Client: The target is HPr kinase/phosphorylase from Brevundimonas: MAAVHATVAARSAPFGWGGVALIGKPGCGKSDLLLRLLDAGWRLVADDYAEIFLSAGRLYAQAPPAVAGRMEVRGLGIVPRSPLPLARLVLAVTCDQGSPERLPEPERLSLSGGSLPLIRLSPLEASAPARVAAAFDRFRSGMD

The starting nanobody is: EVQLVESGGGLVQAGGSLRLSCVASGITIDDRPRAWYRQPPGNERDWVATIVEERIFYADSVKGRFTVSRDNAKNTLYLQMNSLEPEDTATYYCWDNQEDIWGQGTLVTVSS

In silico complex, binder last:
Amino acid sequence: MAAVHATVAARSAPFGWGGVALIGKPGCGKSDLLLRLLDAGWRLVADDYAEIFLSAGRLYAQAPPAVAGRMEVRGLGIVPRSPLPLARLVLAVTCDQGSPERLPEPERLSLSGGSLPLIRLSPLEASAPARVAAAFDRFRSGMD
Amino acid sequence: EVQLVESGGGLVQAGGSLRLSCVASGITIDDRPRAWYRQPPGNERDWVATIVEERIFYADSVKGRFTVSRDNAKNTLYLQMNSLEPEDTATYYCWDNQEDIWGQGTLVTVSS
């Protein structure tokens, strides 16, 4: 199972734990957003690389074994975190510093043989965790 | 309330086999995500296998030797371990995604 360059945090949903895949180059603020999500009660699934696979039309994510339970925190190095072993992916989020205020067209990301709703945001904005949570709630409601 | 209880561990010689069971109560074992992990003495938990709906994934170290199965009528998840090696010595845990819970573990000791 090949690793994808993504960070995954999870929140409880009626079907179990639902995940958000954070995608972006190093330095985009992805790890900072992850930390703020965790502080807001989300669970860590994978930092930096995730194993993502399709099963019965659903996408799932887990950490590669070599990095499970580890998270890089700027200024502190690698710290251990109690991870959630696996989550069903609900949406993907990518860094976007170019068009933050437009009414965006619906987008999807093709990933590992399936697809996810995709939203774009700047991870460093104060509202980013709240917008991830709002998007999570919107998209999980259409899932079984 | 919700509980997972592992059993079937014990002492076995290298090359031997064991079958571990994970019996659930308070939740139903069906197509929802479940996993086996193991914790070698003095080390962190290592992933062994994941079952999600119709797909089963194994760690490279156990592929071809370990098999996961489930019996929905008995609300039980199994781990069949063949060709056991001393490196397989660990406490084995099952995990449930919906409640993010673990069993208490069952110890497997493989002697050379």
């Amino acid at each position: 199972m090949a690793a994808v360059h993504a960070t995954v945090a999870a929140r409880s949903a009626p079907f179990g734990w639902g995940g958000v895949a954070l995608i972006g180059k190093p330095g985009c603020g992805k790890s900072d957003l992850l930390l703020r999500l965790l502080d807001a009660g989300w669970r860590l699934v994978a930092d930096d690389y995730a194993e993502i696979f399709l099963s019965a039309g659903r996408l799932y994510a887990q950490a590669p074994p070599a990095v499970a339970g580890r998270m890089e925190v700027r200024g502190l190095g690698i710290v251990p975190r109690s991870p959630l072993p696996l989550a069903r992916l609900v949406l993907a989020v990518t860094c976007d510093q170019g068009s933050p205020e437009r009414l965006p067209e619906p987008e999807r990301l093709s990933l590992s043989g399936g697809s996810l709703p995709l939203i774009r945001l700047s991870p460093l904005e104060a509202s980013a965790p709240a917008r991830v949570a709002a998007a999570f709630d919107r998209f999980r409601s259409g899932m079984d | 309330e919700v509980q997972l209880v592992e059993s079937g561990g014990g002492l076995v010689q290298a090359g031997g086999s064991l079958r571990l069971s994970c019996v659930a109560s308070g939740i139903t074992i069906d197509d929802r995500p479940r996993a086996w992990y193991r914790q070698p003495p003095g080390n962190e938990r290592d992933w062994v296998a994941t079952i999600v709906e119709e797909r089963i994934f194994y760690a490279d170290s156990v592929k071809g030797r370990f098999t996961v199965s489930r019996d929905n009528a008995k609300n039980t998840l199994y781990l069949q371990m063949n060709s056991l090696e001393p490196e397989d010595t660990a406490t084995y845990y099952c995990w449930d995604n919906q409640e993010d819970i673990w069993g208490q573990g069952t110890l497997v000791t493989v002697s050379s």

Where does it sit?

Consultant: It covers target strands around Phe53 and Tyr60, the loop at Leu84 to Leu86, and nearby Trp17 and Arg43. Structures and binding outcomes here are all computed, with nothing measured in a lab. Numbering runs sequentially along each chain, without an antibody scheme. The best design so far is our template.

Client: What does Arg55→Leu in CDR2 do?

Consultant: It is predicted to be harmful. Arg55 hydrogen-bonds to the backbone of target Leu54, which a leucine side chain cannot do. That may matter in this template, but the variant has no reliable placement to confirm it.

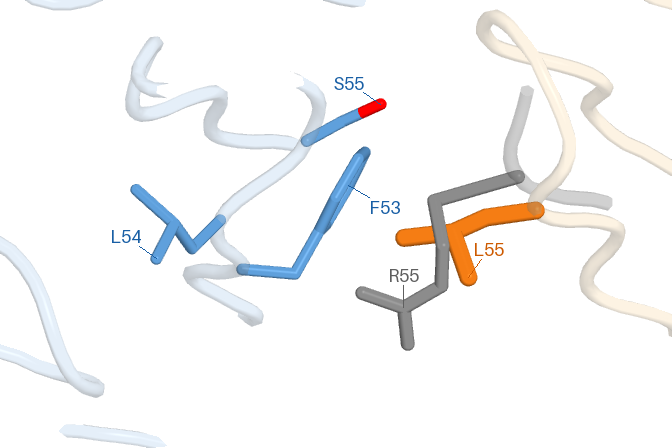
Arg55→Leu beside target Phe53, Leu54 and Ser55, with the old side chain gray, the new orange and the target blue. Throughout, dashed lines are the polar contacts of just the one model drawn; only those that persist from model to model count as bonds in the text.

Client: And Glu54→Val with Arg55→Phe?

Consultant: Predicted binding is reduced. Glu54 only grazes target Ser55 and Ala56, while phenylalanine cannot supply Arg55's hydrogen bond. The new contacts are uncertain, and either change could be responsible.

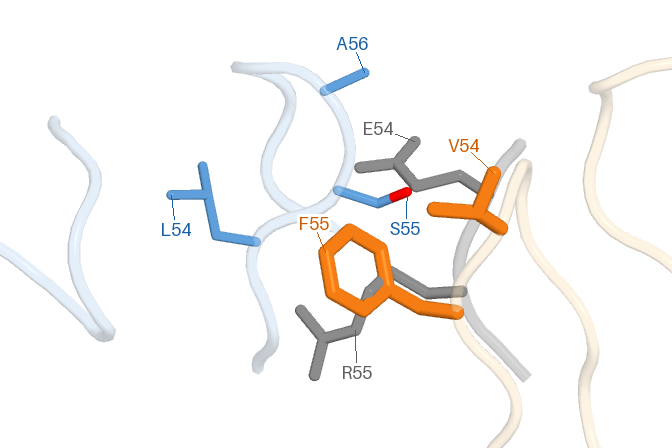
Glu54→Val and Arg55→Phe near target Leu54, Ser55 and Ala56.

Client: What about Pro33→Tyr, Phe57→Trp and Asp100→Asn, one in each CDR?

Consultant: The predicted effect is negative. Pro33 rests on target Tyr60 and Leu86, Phe57 on target Met1 and Phe53, and Asp100 forms a salt bridge with target Arg43. Added bulk or lost charge could explain why the variant finds no clear position.

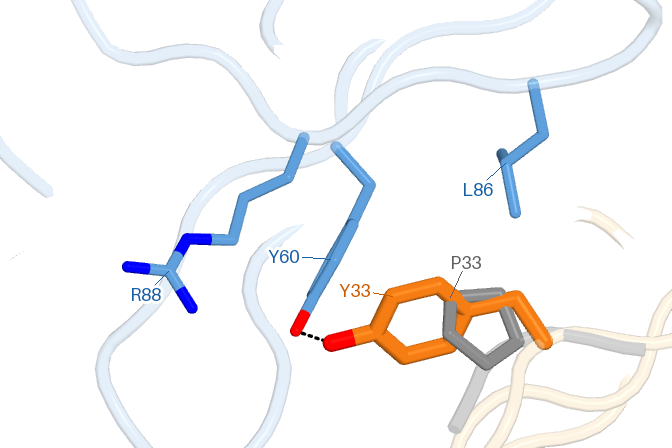
Pro33→Tyr with target Tyr60, Leu86 and Arg88.

Client: Suppose Phe57→Trp comes with Gln98→Asp in CDR3?

Consultant: That pair is predicted to be deleterious. It enlarges the ring against target Met1 and Phe53 and puts a charge where Gln98 meets target Gly16. The resulting arrangement is unresolved, and the effects cannot be separated.

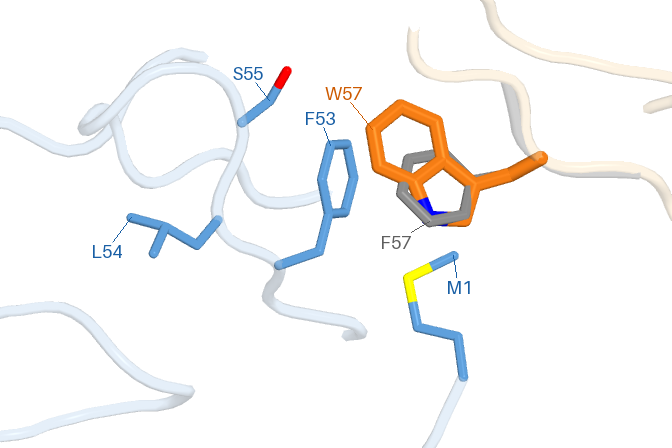
Phe57→Trp overlaid on the template's pose, near target Met1 and Phe53.

Client: How does Thr50→Phe in CDR2 fare?

Consultant: It is predicted to be harmful, so the starting design remains the template. Thr50 hydrogen-bonds to target Gln62. Phenylalanine lacks the hydroxyl and may be too large, though its placement is uncertain.

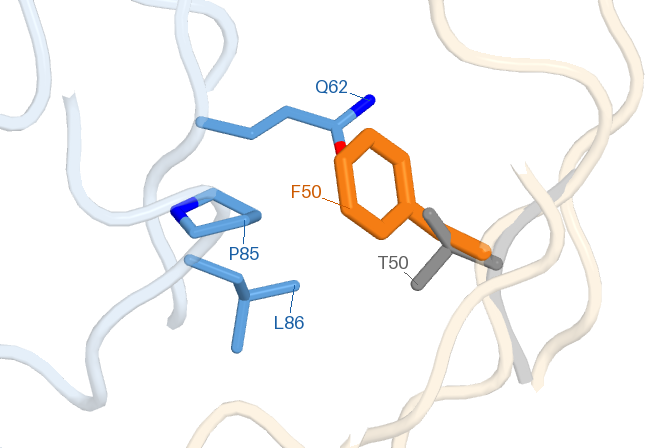
Thr50→Phe overlaid on the template's pose, near target Gln62, Pro85 and Leu86.

Client: And Phe57→Asn?

Consultant: Predicted binding is improved, making this the template. Asn57 still touches target Met1 but leaves target Phe53, which binder Arg55 now meets. Binder Val52 and Asn97 gain packing against target Leu86 and Trp17 respectively, while Glu53 loses a hydrogen bond to target Ser55 and packing against Tyr60. The smaller residue may let the loops resettle.

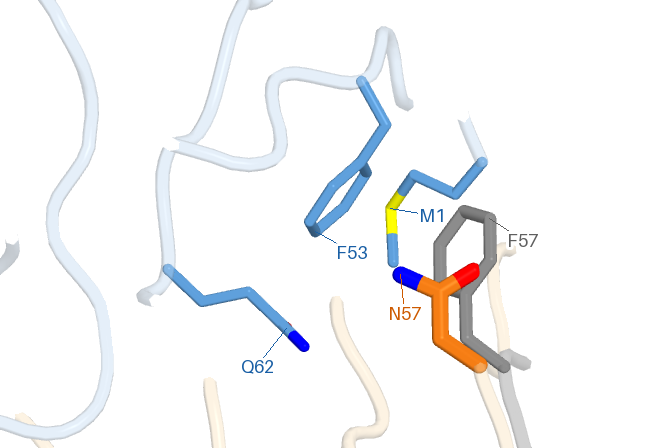
Phe57→Asn beside target Met1, Phe53 and Gln62.

Client: What happens with Asn97→Trp and Gln98→Arg in CDR3?

Consultant: The predicted effect is strongly positive, and both join the template. Like Asn97, Trp97 hydrogen-bonds with target Trp17 and Leu86, but its broad ring extends the packing from Trp17 to Phe15, Gly16, Leu86 and Arg88. Where Gln98 hardly reaches the target, Arg98 bonds to the backbone of Pro14 and, through its own backbone, to Trp17. Elsewhere, binder Glu53 recovers its lost contacts and Thr50 loses its hydrogen bond. Extra buried surface plausibly helps, though this trial isolates neither change.

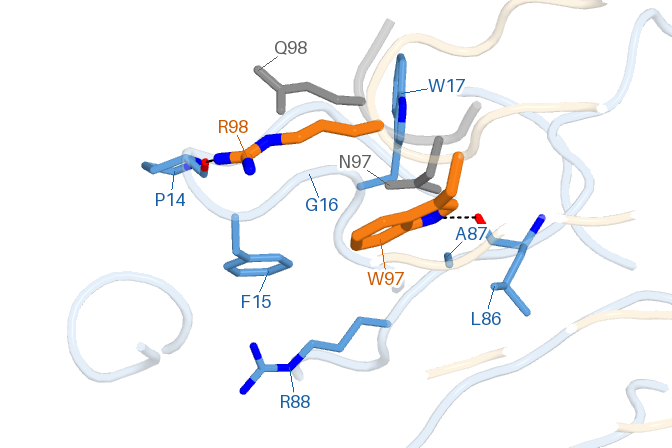
Asn97→Trp and Gln98→Arg among target Pro14 to Trp17 and Leu86 to Arg88.

Client: How about Arg55→Tyr, Arg98→Lys and Asp100→Asn?

Consultant: Predicted binding is greatly reduced. Tyr55 keeps contact with target Phe53 and adds Met1, but Lys98 loses the bond to target Pro14. Asn100 still lies against target Trp17 and Leu84, without the salt bridge to Arg43. The missing charge is a reasonable suspect.

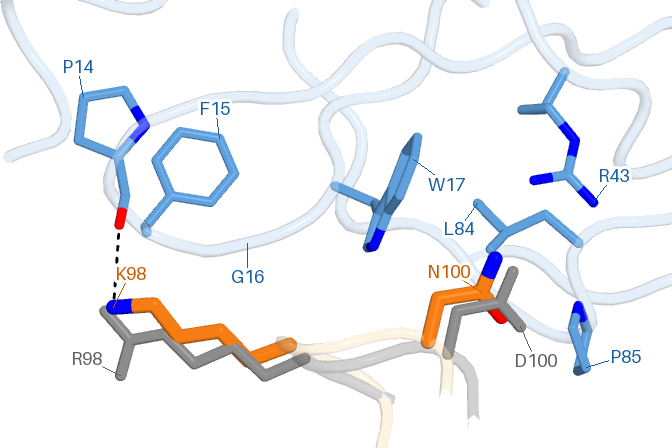
Asp100→Asn and Arg98→Lys near target Pro14, Trp17, Arg43 and Leu84.

Client: And Asp100→Gly alone?

Consultant: It is predicted to be very harmful. Glycine has no side chain to pair with target Arg43 or cover Trp17 and Leu84, and no dependable complex emerges. Added loop flexibility may also contribute.

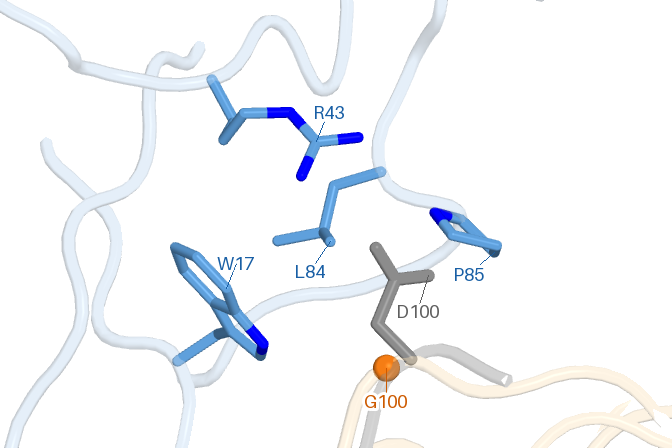
Asp100→Gly beside target Trp17, Arg43 and Leu84.

Client: What does Arg34→His in CDR1 do?

Consultant: It is predicted to be neutral and is not kept. Neither residue touches the target consistently. Binder Thr50 picks up contacts with target Gln62 and Leu86, without evident benefit.

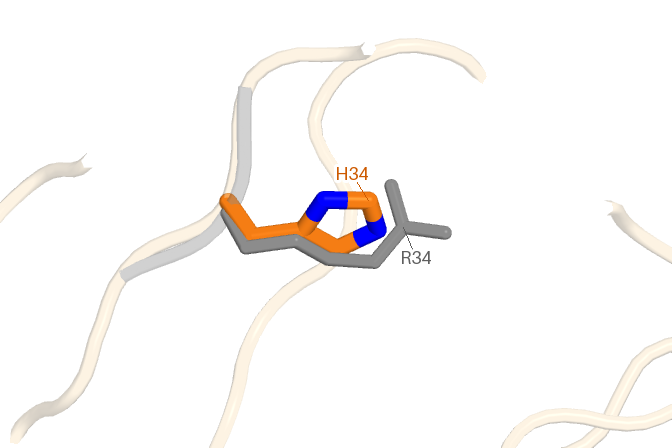
Arg34→His, with no target residue near enough to draw.

Client: What of Arg55→Leu with Asn57→Leu?

Consultant: Predicted binding is unchanged, and the template stays. Leu55 retains contact with target Phe53 and adds Ser55; Leu57 retains target Met1 and adds Phe53. Since Arg55→Leu is predicted to harm the starting design, its effect seems to depend on the surrounding sequence.

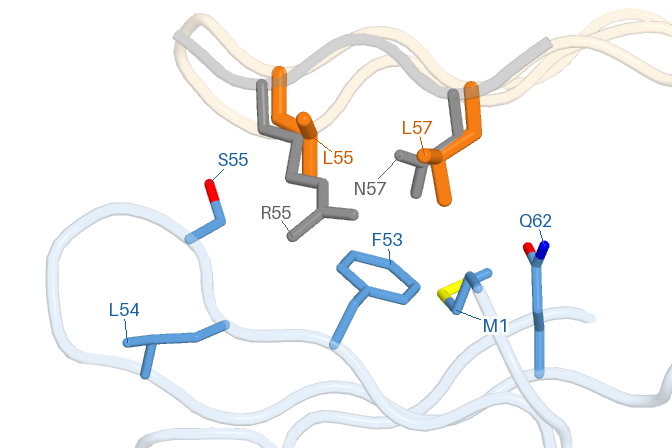
Arg55→Leu and Asn57→Leu near target Met1, Phe53 and Ser55.

Client: And Val52→Tyr in CDR2 with Arg98→Leu?

Consultant: The predicted effect is strongly negative. Val52 nestles among target Phe53, Ser55 and Tyr60, where tyrosine may not fit. Leucine also cannot reproduce Arg98's side-chain bond to target Pro14. Without a trustworthy structure, both explanations remain inferences.

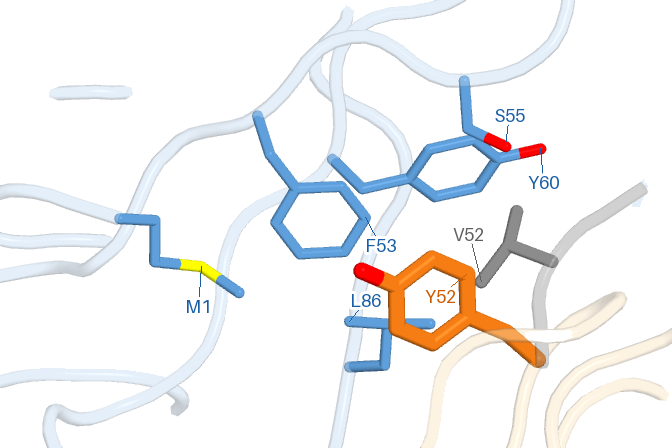
Val52→Tyr among target Phe53, Ser55 and Tyr60.

Client: What about Arg98→Lys by itself?

Consultant: It is predicted to be harmless, though it is not adopted. Lys98 only brushes the target, losing the bonds to Pro14 and Trp17, so those appear dispensable. This points to position 55 or 100 in the earlier triple change containing Lys98.

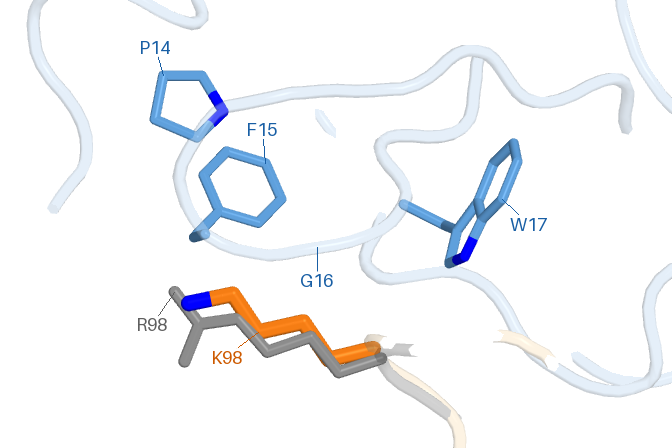
Arg98→Lys beside target Pro14 to Trp17.

Client: How do Val52→Ser, Glu54→Gly and Trp95→Ile fare?

Consultant: Together they are predicted to be highly deleterious. Serine offers less hydrophobic surface than Val52, glycine may loosen CDR2, and isoleucine replaces the CDR3 ring lying on target Pro85 and Leu86. The variant cannot be placed reliably, and no single change can be blamed.

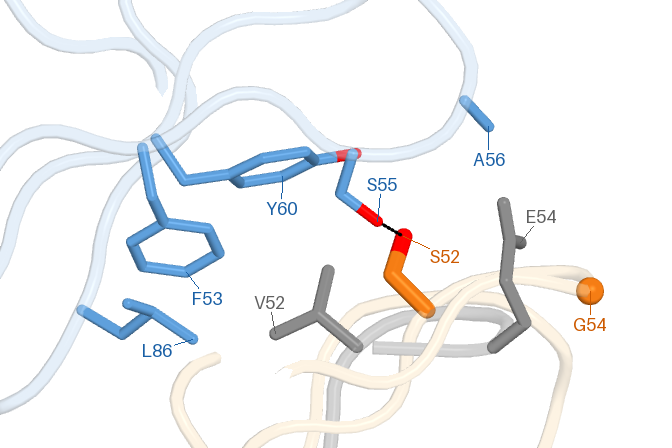
Val52→Ser and Glu54→Gly near target Phe53, Ser55, Ala56 and Tyr60.

Client: And Val52→Phe, Arg98→Tyr and Asp100→Tyr?

Consultant: Predicted binding is sharply reduced. The new contacts are unclear, but a ring may crowd Val52's niche, and tyrosine cannot replace Asp100's charge opposite target Arg43.

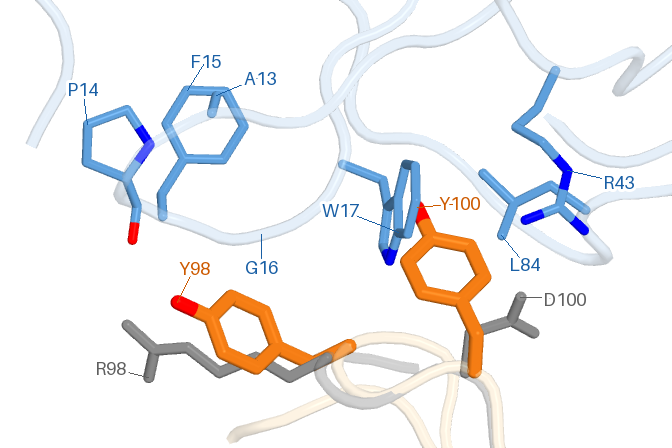
Asp100→Tyr and Arg98→Tyr overlaid on the template's pose, near target Pro14, Trp17 and Arg43.

Client: What about Val52→Tyr, Arg55→Leu and Asp100→Thr?

Consultant: This trial is predicted to be very harmful. No convincing arrangement appears. Leu55 is tolerated alongside Leu57, so suspicion falls more on bulk at position 52 and removal of the Asp100 salt bridge.

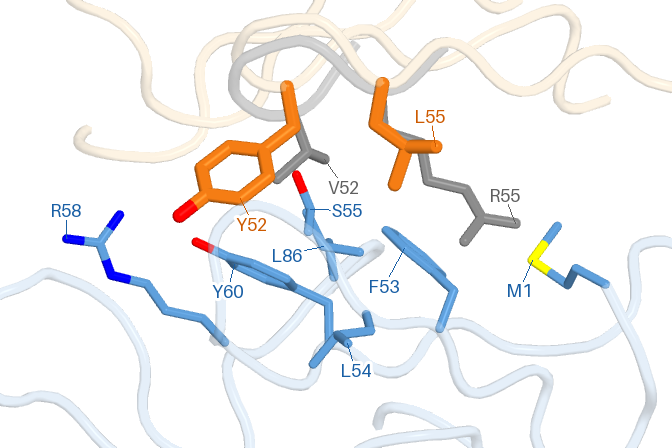
Val52→Tyr and Arg55→Leu overlaid on the template's pose, near target Phe53, Ser55 and Tyr60.

Client: And Arg32→Asp in CDR1, with Glu53→Asp and Arg55→Thr in CDR2?

Consultant: They are predicted to be beneficial, and all enter the template. The shorter Asp53 gives up target Tyr60 but keeps the Arg58 salt bridge and Ser55 hydrogen bond. Thr55 still touches target Phe53 and adds a hydrogen bond to Ser55. Binder Thr50 regains target Gln62, Trp47 gains target Met1, and Trp97 loses target Arg88. Position 32 has no lasting contact before or after. Short polar residues may suit this strand edge, but the credit belongs to the set.

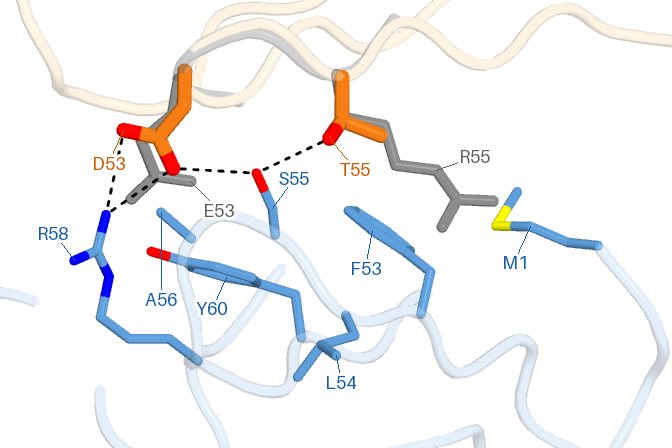
Glu53→Asp and Arg55→Thr near target Phe53, Ser55, Arg58 and Tyr60.

Client: What does Asp53→Arg do?

Consultant: Predicted binding is unchanged, so Asp53 stays. Arg53 touches target Ala56 but loses the Ser55 hydrogen bond and Arg58 salt bridge. The contacts do not explain why reversing the charge is tolerated.

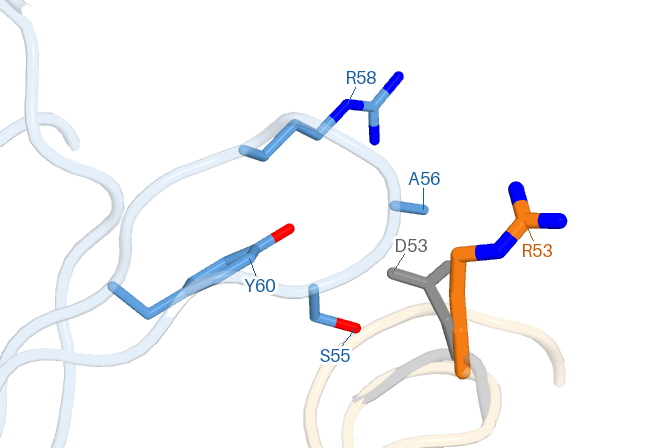
Asp53→Arg beside target Ser55, Ala56 and Arg58.

Client: Which design comes out best overall?

Consultant: The one carrying Arg32→Asp, Glu53→Asp, Arg55→Thr, Phe57→Asn, Asn97→Trp and Gln98→Arg. Its predicted binding is greatly improved over the start, with a confidently modelled interface: EVQLVESGGGLVQAGGSLRLSCVASGITIDDDPRAWYRQPPGNERDWVATIVDETINYADSVKGRFTVSRDNAKNTLYLQMNSLEPEDTATYYCWDWREDIWGQGTLVTVSS

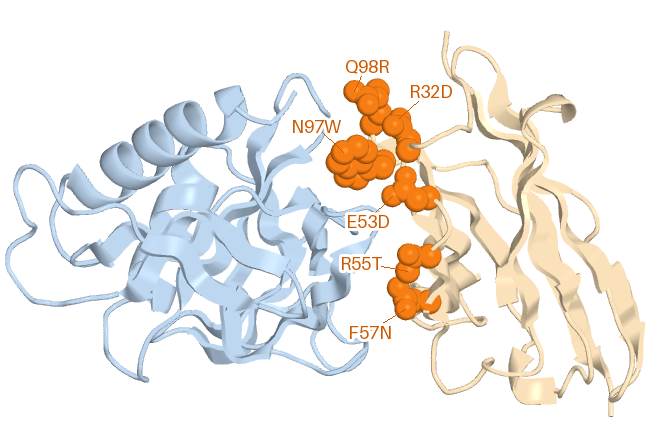
The final complex, target pale blue and binder pale orange, with side chains differing from the start as orange spheres.

Client: So what does this target want from a binder?

Consultant: In CDR3, the predictions favor aspartate at 100 facing target Arg43, and tryptophan at 97 across target Phe15 to Trp17 and Leu86, with arginine or lysine at 98. Binder aromatics Tyr37, Trp95 and Trp102 surround target Pro85, although none is varied alone.

In CDR2, they favor compact, hydrophobic Val52 against target Phe53 and Tyr60, small polar Thr50 by target Gln62, and asparagine over phenylalanine at 57. Position 53 tolerates either charge, and the preference at 55 appears to depend on context.

They argue against stripping away Asp100 or putting a ring at 50. Replacing Val52 also looks risky, though that evidence comes only from combined changes.